# Substitutions in a nanobody against inosine-5'-monophosphate dehydrogenase

Target sequence: MNIAFFLTPKKDVICLTPNATMRQALERMEYHRYTAVPIIDDEGRYVGTITEGDLLWMLKNTPDLNFKNTSKILLKDIPRHMDNKAVSINANIEDLISISVNQNFLPVIDDQNVFIGIIKRSDIINYCYNSMFKCLEANNT

Starting nanobody (VHH): QLQLVESGGGLVQAGGSMRLSCAASRNIDSMQVGWHRQAPGKQRELVAKIIGELPSYADSVKGRFTISRDNTKNTVYLQMNSLKVEDTAVYYCAAVPGLGFREYWGQGTQVTVSS

In silico complex, binder last:
Amino acid sequence: MNIAFFLTPKKDVICLTPNATMRQALERMEYHRYTAVPIIDDEGRYVGTITEGDLLWMLKNTPDLNFKNTSKILLKDIPRHMDNKAVSINANIEDLISISVNQNFLPVIDDQNVFIGIIKRSDIINYCYNSMFKCLEANNT
Amino acid sequence: QLQLVESGGGLVQAGGSMRLSCAASRNIDSMQVGWHRQAPGKQRELVAKIIGELPSYADSVKGRFTISRDNTKNTVYLQMNSLKVEDTAVYYCAAVPGLGFREYWGQGTQVTVSS
């Protein structure tokens, strides 16, 4: 199974750069209703993912940081609490299922670590669900 | 691989001053760096940290302690002024790479404030 079938391509994904601010990340997550945002460098390579949890714990655990001064923090300076693993465009469906147990979305990269897009857990689930119906239909014919 | 080595601890009288240093084995420019402390019988607590250009301090040390770093020397400093007996603890240097999740810790240095 070619996992490109599930791909939400880069052009349809809201991404940020390492030099973007925490304020920009918060605003993009709120506006687009995202729980996480991929971080892409100037050469198009995947650097990591910042989640709402990473921002929440930054605010809770950093005295003197509040919603009014989040523009002072760059994403490249924010520690992550989770390793959001990327998958290769050449990965198989079993790899997607395994990683999607613990990740809401999967960044997709090529063999040069260039960001190609994302695969959502929901798209994997919908495919599996529809495949079950196709299998049941074939057995009835 | 990041190694952190604290120095500068020791015995000091209340009201005195002391400066701790933390030498890093590599570049710390894009790291959250800071100091924690653990007094006997207590949990380890944040003292101060720097994220990017933003220093932050626990309420118990505000106005008395100053954190700084010199990225050219890969070193983090903690200037402790107006020391109190309750500042007695083992002080640990910590660093976390930006966009990373692994915490690196030093071995700790003892600070003892006598009355």

The target was inosine-5'-monophosphate dehydrogenase from Bacillota, possibly a single domain of it. Numbering is sequential along each chain, not an antibody scheme, and residues are the nanobody's unless assigned to the target. All structures and binding changes here were computed rather than measured, reflecting how a prediction model judged each variant's interface.

The site combined helices and loops. Initially, CDR2 and nearby framework residues lay against target Met58, the stretch from Asn61 to Leu65, and Ile73. CDR3 ran along the target loop from Ile78 to Asp83. Each step modified the best design so far, called the baseline.

Step 1. The substitution L54V shortened a CDR2 leucine that rested on target Leu65 and Ile73. The predicted outcome for binding was a steep decline, and the baseline stood. Val54 touched target Lys72 and Ile73 but no longer Leu65, while Ser56 and the Tyr57 backbone both lost target Asp64. In this background, a small change seems to have disturbed the adjoining stretch of CDR2.

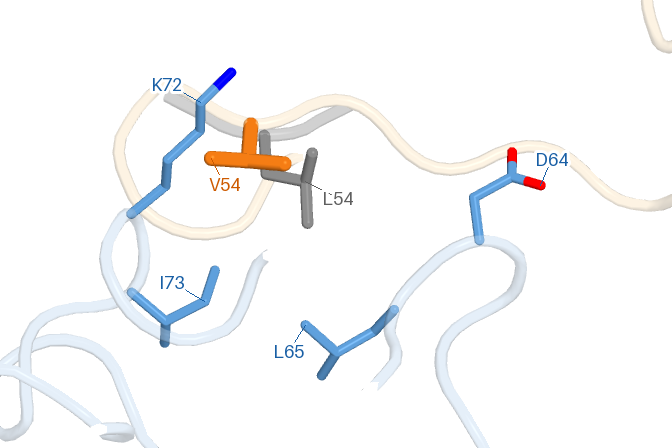
L54V beside target Asp64, Leu65, Lys72 and Ile73, with the old side chain gray, the new one orange and target residues blue. In every panel, a dashed line is a polar contact in that particular model; the text goes by what most predictions agree on, which may be fewer bonds.

Step 2. S30H, V96I, L99G and G100S came together. Ser30 in CDR1 grazed target Lys76 and Asp77, and Val96 in CDR3 lay on target Pro79. Leu99 contacted target Ile39, Val47, Ile50, Leu75 and Lys76, and the backbone of residues 99 and 100 hydrogen-bonded to target Ile78 and Arg80. In silico, the set raised affinity, and it became the baseline. His30 leaned on target Lys76 and hydrogen-bonded to Asp77, while Ile96 kept target Pro79, which Gln32 largely released. The leucine's packing disappeared, but Gly99, Ser100 and now Phe101 all paired with the target backbone, and Phe101 moved from target Asp83 to His81. The added hydrogen bonds may have outweighed the lost packing, although no single substitution can be credited.

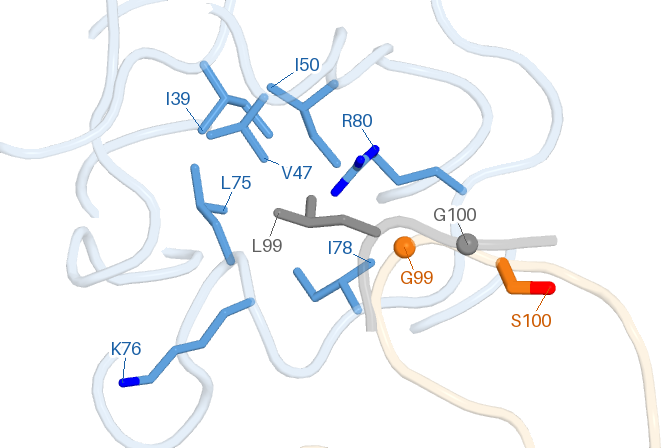
L99G and G100S with target Ile39, Val47, Ile50, Leu75, Lys76, Ile78 and Arg80.

Step 3. G52L and S100R replaced a CDR2 glycine that skirted target Lys72 and Asp77 and the serine paired with the backbone of target Arg80. This variant's predicted binding was far weaker than the baseline's, and it was dropped. The model found no reliable placement for it. Leucine may have been too bulky for the space at position 52, but the arginine could equally have been responsible.

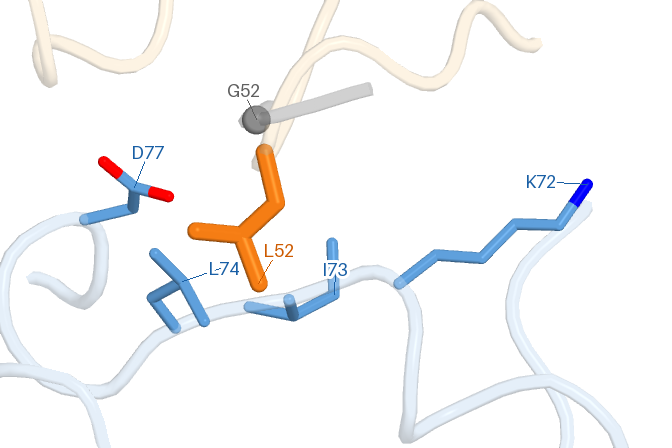
G52L laid onto the baseline pose, near target Lys72, Ile73, Leu74 and Asp77.

Step 4. I51R, G52E, S56R and Y57F all fell in CDR2. Ile51 sat against target Met58, Thr62 and Ile73, and Gly52 near target Lys72 and Asp77. Ser56 touched target Pro63 and Asp64, the latter also bonded to the Tyr57 backbone. What the set did to modelled binding was weaken it greatly, so the baseline remained. No trustworthy pose emerged. Putting a charge into the largely nonpolar surroundings of Ile51 is one plausible cause.

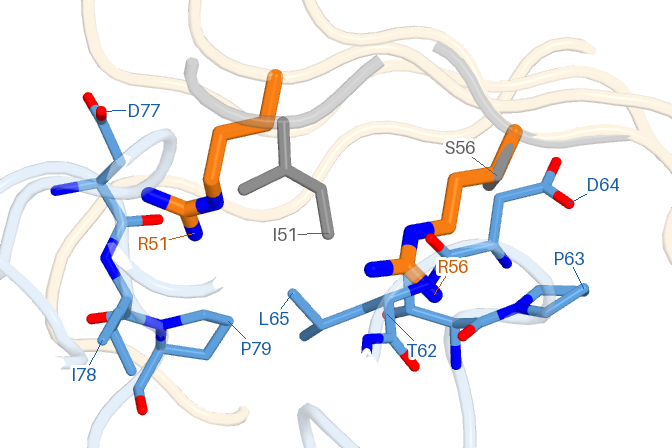
I51R and S56R laid onto the baseline pose, with target Thr62 to Asn66 and Asp77 to Pro79.

Step 5. H30W, Q32L, G52D and G98H were combined. His30 engaged target Lys76 and Asp77, whereas the others made only glancing contact: Gln32 with target Met58 and Pro79, Gly52 with target Lys72 and Asp77, and Gly98 with target Lys76 to Pro79. With these substitutions, affinity was expected to fall sharply, and none was kept. The pose was too uncertain to interpret. Replacing two glycines could have crowded the interface or restricted the loops, and tryptophan may not have reproduced the histidine's hydrogen bond.

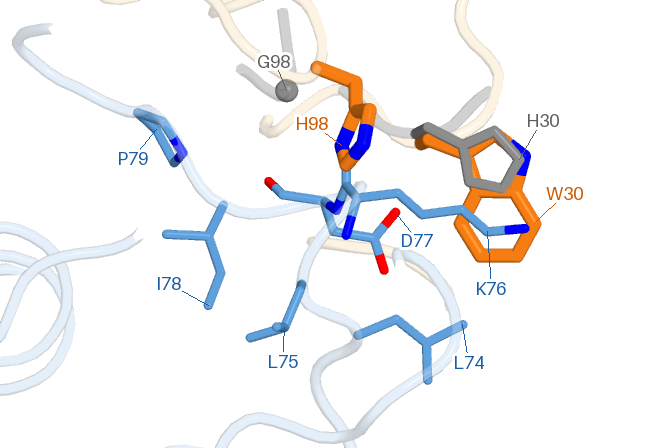
G98H and H30W laid onto the baseline pose, along target Leu74 to Pro79.

Step 6. P55L replaced a CDR2 proline that only brushed target Asp64. The model said this strengthened the interface, and it was carried forward. Leu55 itself remained almost out of contact, but Glu53 now packed against target Lys72, and Leu54 gained the packing on target Asp64 that Ser56 gave up. Proline restricts the backbone, so its removal probably let the neighbours settle differently.

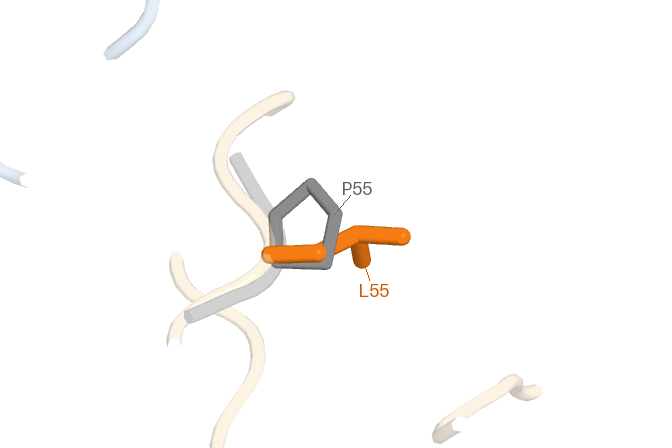
P55L, with no target residue close enough to be drawn.

Step 7. The next change comprised H30L, S56R, G99E and S100M. All the old residues made hydrogen bonds: His30 to target Asp77, and Ser56, Gly99 and Ser100 to the target backbone at Pro63, Ile78 and Arg80, respectively. The computed outcome was a large decline in binding, leaving the baseline in place. Without a dependable pose, the cause stayed open, although a leucine side chain cannot hydrogen-bond as His30 did.

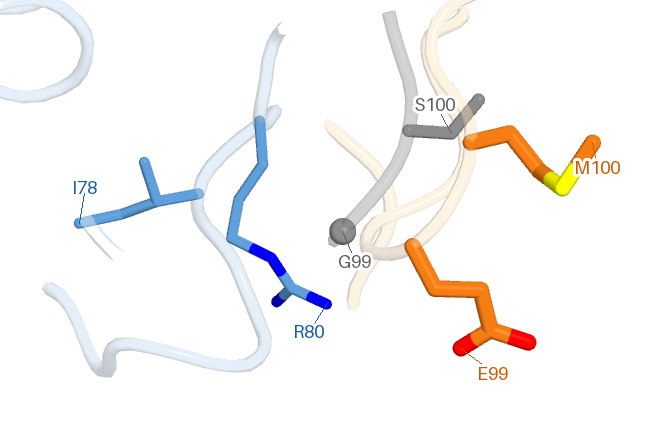
G99E and S100M laid onto the baseline pose, beside target Ile78 and Arg80.

Step 8. Q32E and F101P altered a glutamine at the fringe of target Met58, Asp77 and Pro79, and a phenylalanine that touched target His81 and paired with the Arg80 backbone. In silico, affinity rose, and both joined the baseline. Glu32 stayed peripheral, while Pro101 kept target His81 but lost the backbone bond. These contacts do not explain the gain. Proline may have stiffened CDR3 in a suitable shape, or glutamate may have improved the charge balance.

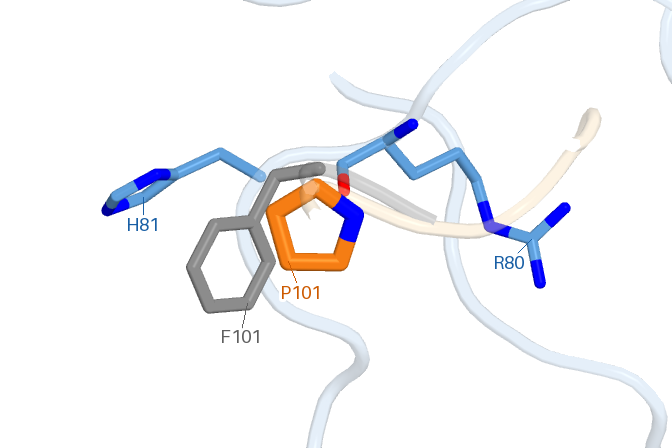
F101P beside target Arg80 and His81.

Step 9. This variant carried L54V, I96T, G99L and P101Y. Leu54 lay among target Asp64, Leu65, Lys72 and Ile73, while Ile96, Gly99 and Pro101 met target Pro79, Ile78 and His81, respectively. Its predicted binding was weaker than the baseline's, and it was set aside. Leu99 recovered much of its original packing, Thr96 and Glu32 touched target Pro79, and Tyr101 reached target Met82 and Asp83. However, Val54 lost target Asp64, and Leu46 and Ser56 lost target Pro63. Refilling the hydrophobic patch was apparently not enough to offset the other changes.

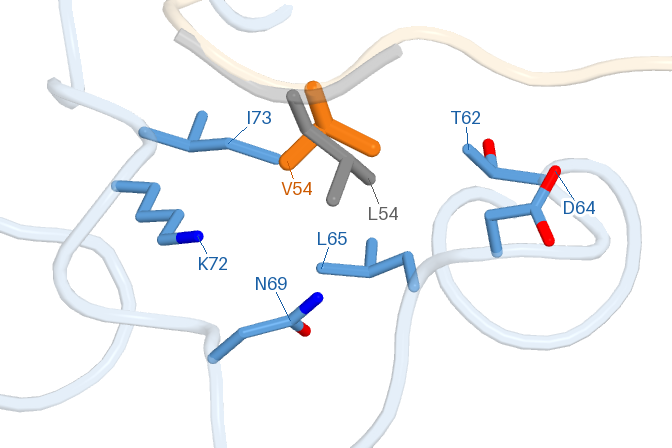
L54V among target Thr62, Asp64, Leu65, Asn69, Lys72 and Ile73.

Step 10. E32Q, L54V, G99F and S100G changed the peripheral Glu32, the same Leu54, and the pair bonded to the target backbone at Ile78 and Arg80. Their effect on modelled binding was to weaken it severely, and the baseline was retained. Gln32 gained target Pro79 and Phe99 lay on target Val47 and Arg80, but both backbone bonds vanished. Val54, Leu46 and Pro101 also lost target Asp64, Pro63 and His81, respectively. Aromatic packing seems to have been a poor exchange for backbone pairing.

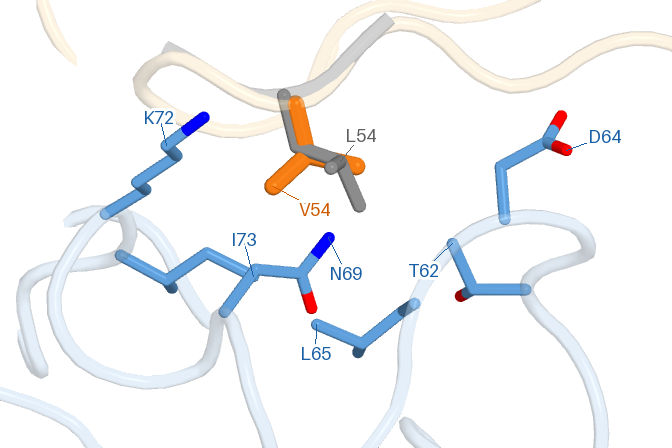
L54V with nearby target residues, including Asp64, Leu65, Lys72 and Ile73.

Step 11. K49D, I51V, G98E and P101R spanned CDR2 and CDR3. Lys49 hydrogen-bonded to target Thr62 and the Asn61 backbone, and Ile51 contacted target Met58, Thr62 and Ile73. Gly98 skimmed target Lys76 to Pro79, and Pro101 touched target His81. With this set, affinity was expected to drop steeply, and it was discarded. The complex could not be modelled with confidence. Aspartate cannot donate hydrogen bonds as lysine does, and new acidic groups may have been unwelcome near target Asp64 and Asp77.

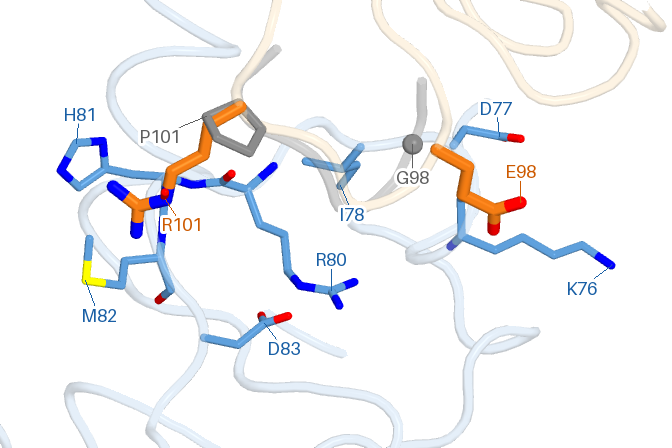
P101R and G98E laid onto the baseline pose, with target Lys76 to Ile78 and Arg80 to Asp83.

Step 12. L54F and Y57H replaced the leucine lying among target Asp64, Leu65, Lys72 and Ile73, and the tyrosine whose backbone bonded to target Asp64. The model said the interface was much weakened, so neither was kept. Phe54 additionally reached target Thr62 and Asn69, and gains elsewhere included a salt bridge from Glu53 to target Lys72. Yet His57 lost target Asp64, Lys49 lost target Thr62, and Leu46 left target Pro63. The ring may have displaced CDR2 from its hydrogen bonds, though Y57H could also have contributed.

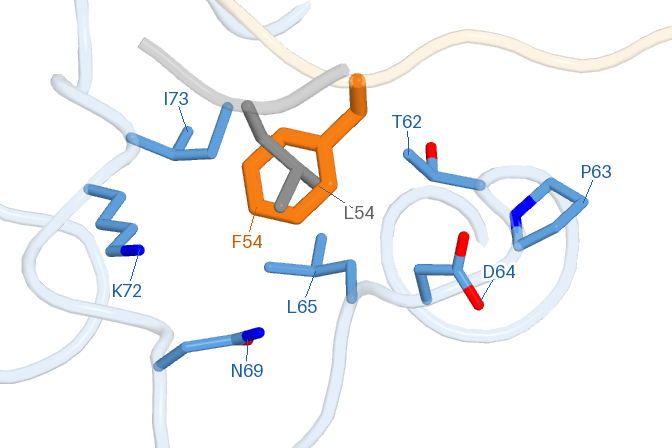
L54F with target Thr62 to Leu65, Asn69, Lys72 and Ile73.

Step 13. L54V was made alone, at the leucine contacting target Asp64, Leu65, Lys72 and Ile73. The predicted outcome for binding was essentially no change, and the baseline kept leucine. Val54 lost only target Asp64, while Ser56 gained packing on target Pro63. Unlike in step 1, the contact with target Leu65 and the Tyr57 backbone bond both survived. The intervening substitutions, perhaps the adjacent P55L, seem to have made valine tolerable.

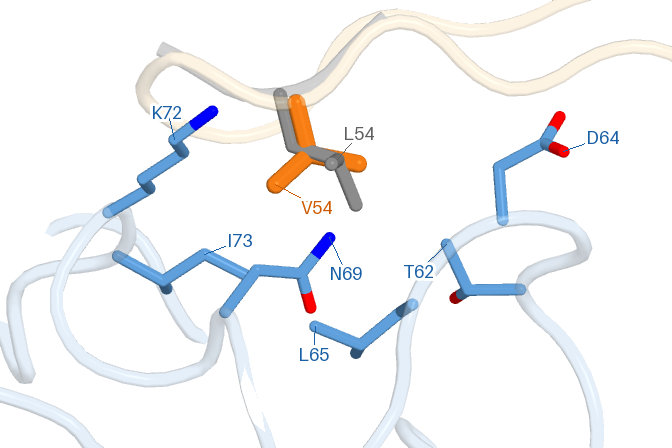
L54V shown against target Thr62, Asp64, Leu65, Asn69, Lys72 and Ile73.

Step 14. G99F and S100E enlarged the residues paired with the target backbone at Ile78 and Arg80. In silico, they lowered affinity greatly, and the baseline stood. Phe99 packed against target Pro18, Ile39, Leu75, Lys76 and Arg80, with backbone bonds to Ile78 and Arg80, but Glu100 had no stable contact. As in step 10, the ring's packing apparently could not make up for lost pairing at position 100, whichever substitution caused that loss.

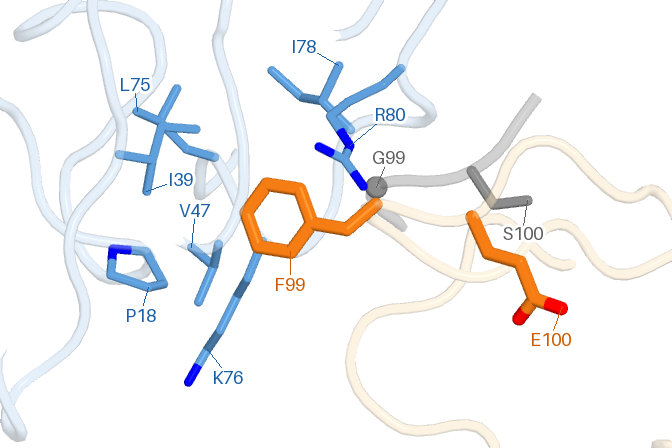
G99F and S100E with target Pro18, Ile39, Val47, Leu75, Lys76, Ile78 and Arg80.

Step 15. S56V and P101W replaced the serine bonded to the backbone of target Pro63 and the proline resting on target His81. This variant's computed binding was far weaker than the baseline's, and it went no further. No convincing pose was obtained. Losing the serine hydroxyl, or exchanging a compact, rigid proline for a bulky indole, might account for the result.

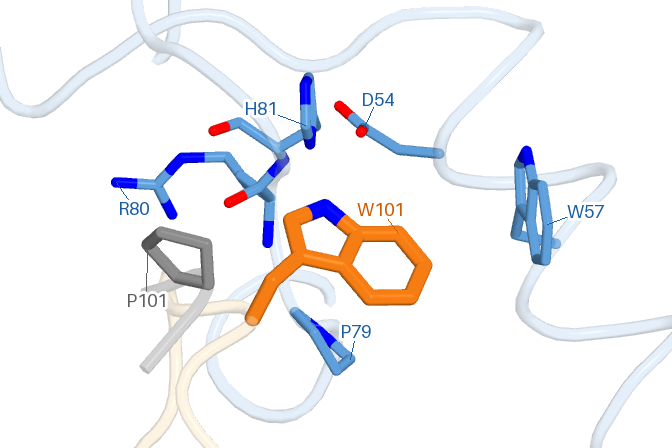
P101W laid onto the baseline pose, near target Asp54, Trp57 and Pro79 to His81.

Step 16. L54V, G99F, S100G and R102K changed the leucine beside target Leu65 and Ile73, the pair bonded to target Ile78 and Arg80, and an arginine with no lasting contact. What they did to predicted binding was weaken it markedly, and the baseline was unchanged. Phe99 touched target Pro18, Val47, Lys76 and Arg80, Gly98 bonded to target Arg80, and Glu32 reached target Pro79, while Lys102 stayed clear. The backbone pairing at 99 and 100 disappeared, along with the same packing lost in step 10, suggesting that the shared substitutions again unseated CDR3.

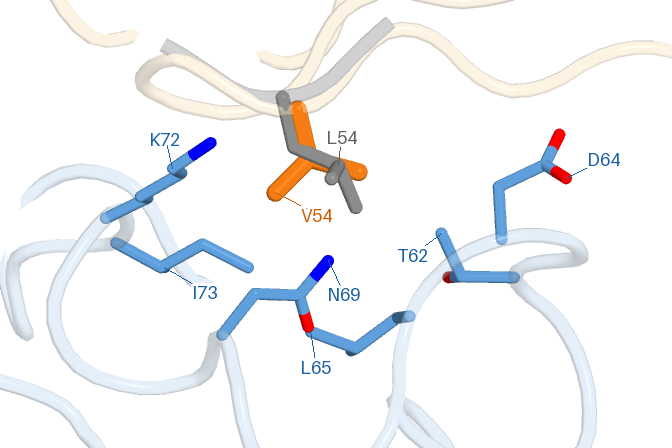
L54V surrounded by target Thr62, Asp64, Leu65, Asn69, Lys72 and Ile73.

The best design was the one from step 8, carrying S30H, Q32E, P55L, V96I, L99G, G100S and F101P. Its predicted binding was far better than the starting nanobody's, and its interface was modelled with confidence.

Final nanobody: QLQLVESGGGLVQAGGSMRLSCAASRNIDHMEVGWHRQAPGKQRELVAKIIGELLSYADSVKGRFTISRDNTKNTVYLQMNSLKVEDTAVYYCAAIPGGSPREYWGQGTQVTVSS

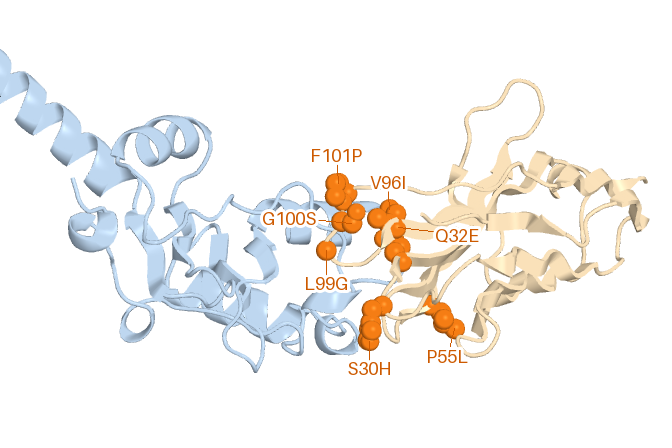
The whole final complex, with the target pale blue, the nanobody pale orange and side chains that differ from the start as orange spheres.

The predictions favored a binder that preserved hydrogen bonds to both target loops. On the CDR2 side, that meant a donor such as Lys49 for target Asn61 and Thr62, Ser56 and framework Leu46 at target Pro63, and the Tyr57 backbone and a Lys62 salt bridge at target Asp64. Medium aliphatic side chains at 51 and 54 suited the surface around target Ile73, with Glu53 alongside at target Lys72. Leucine was preferred to proline at 55, the only gain traced to a single substitution, and tolerance of Val54 depended on the background.

On the other side, the predictions favored His30 against target Lys76 and Asp77, an aliphatic residue at 96 on target Pro79, small residues at 99 and 100 pairing with the target backbone at Ile78 and Arg80, and Pro101 beside target His81. They disfavored variants with phenylalanine at 54 or 99, long side chains at 100, bulky replacements for Pro101, substitutions of Gly52, Ser56 or Gly98, an acid at 49 or a charge at 51. These cautions all came from combined substitutions, so individual blame remains uncertain, but extra packing repeatedly failed to help when established hydrogen bonds were lost.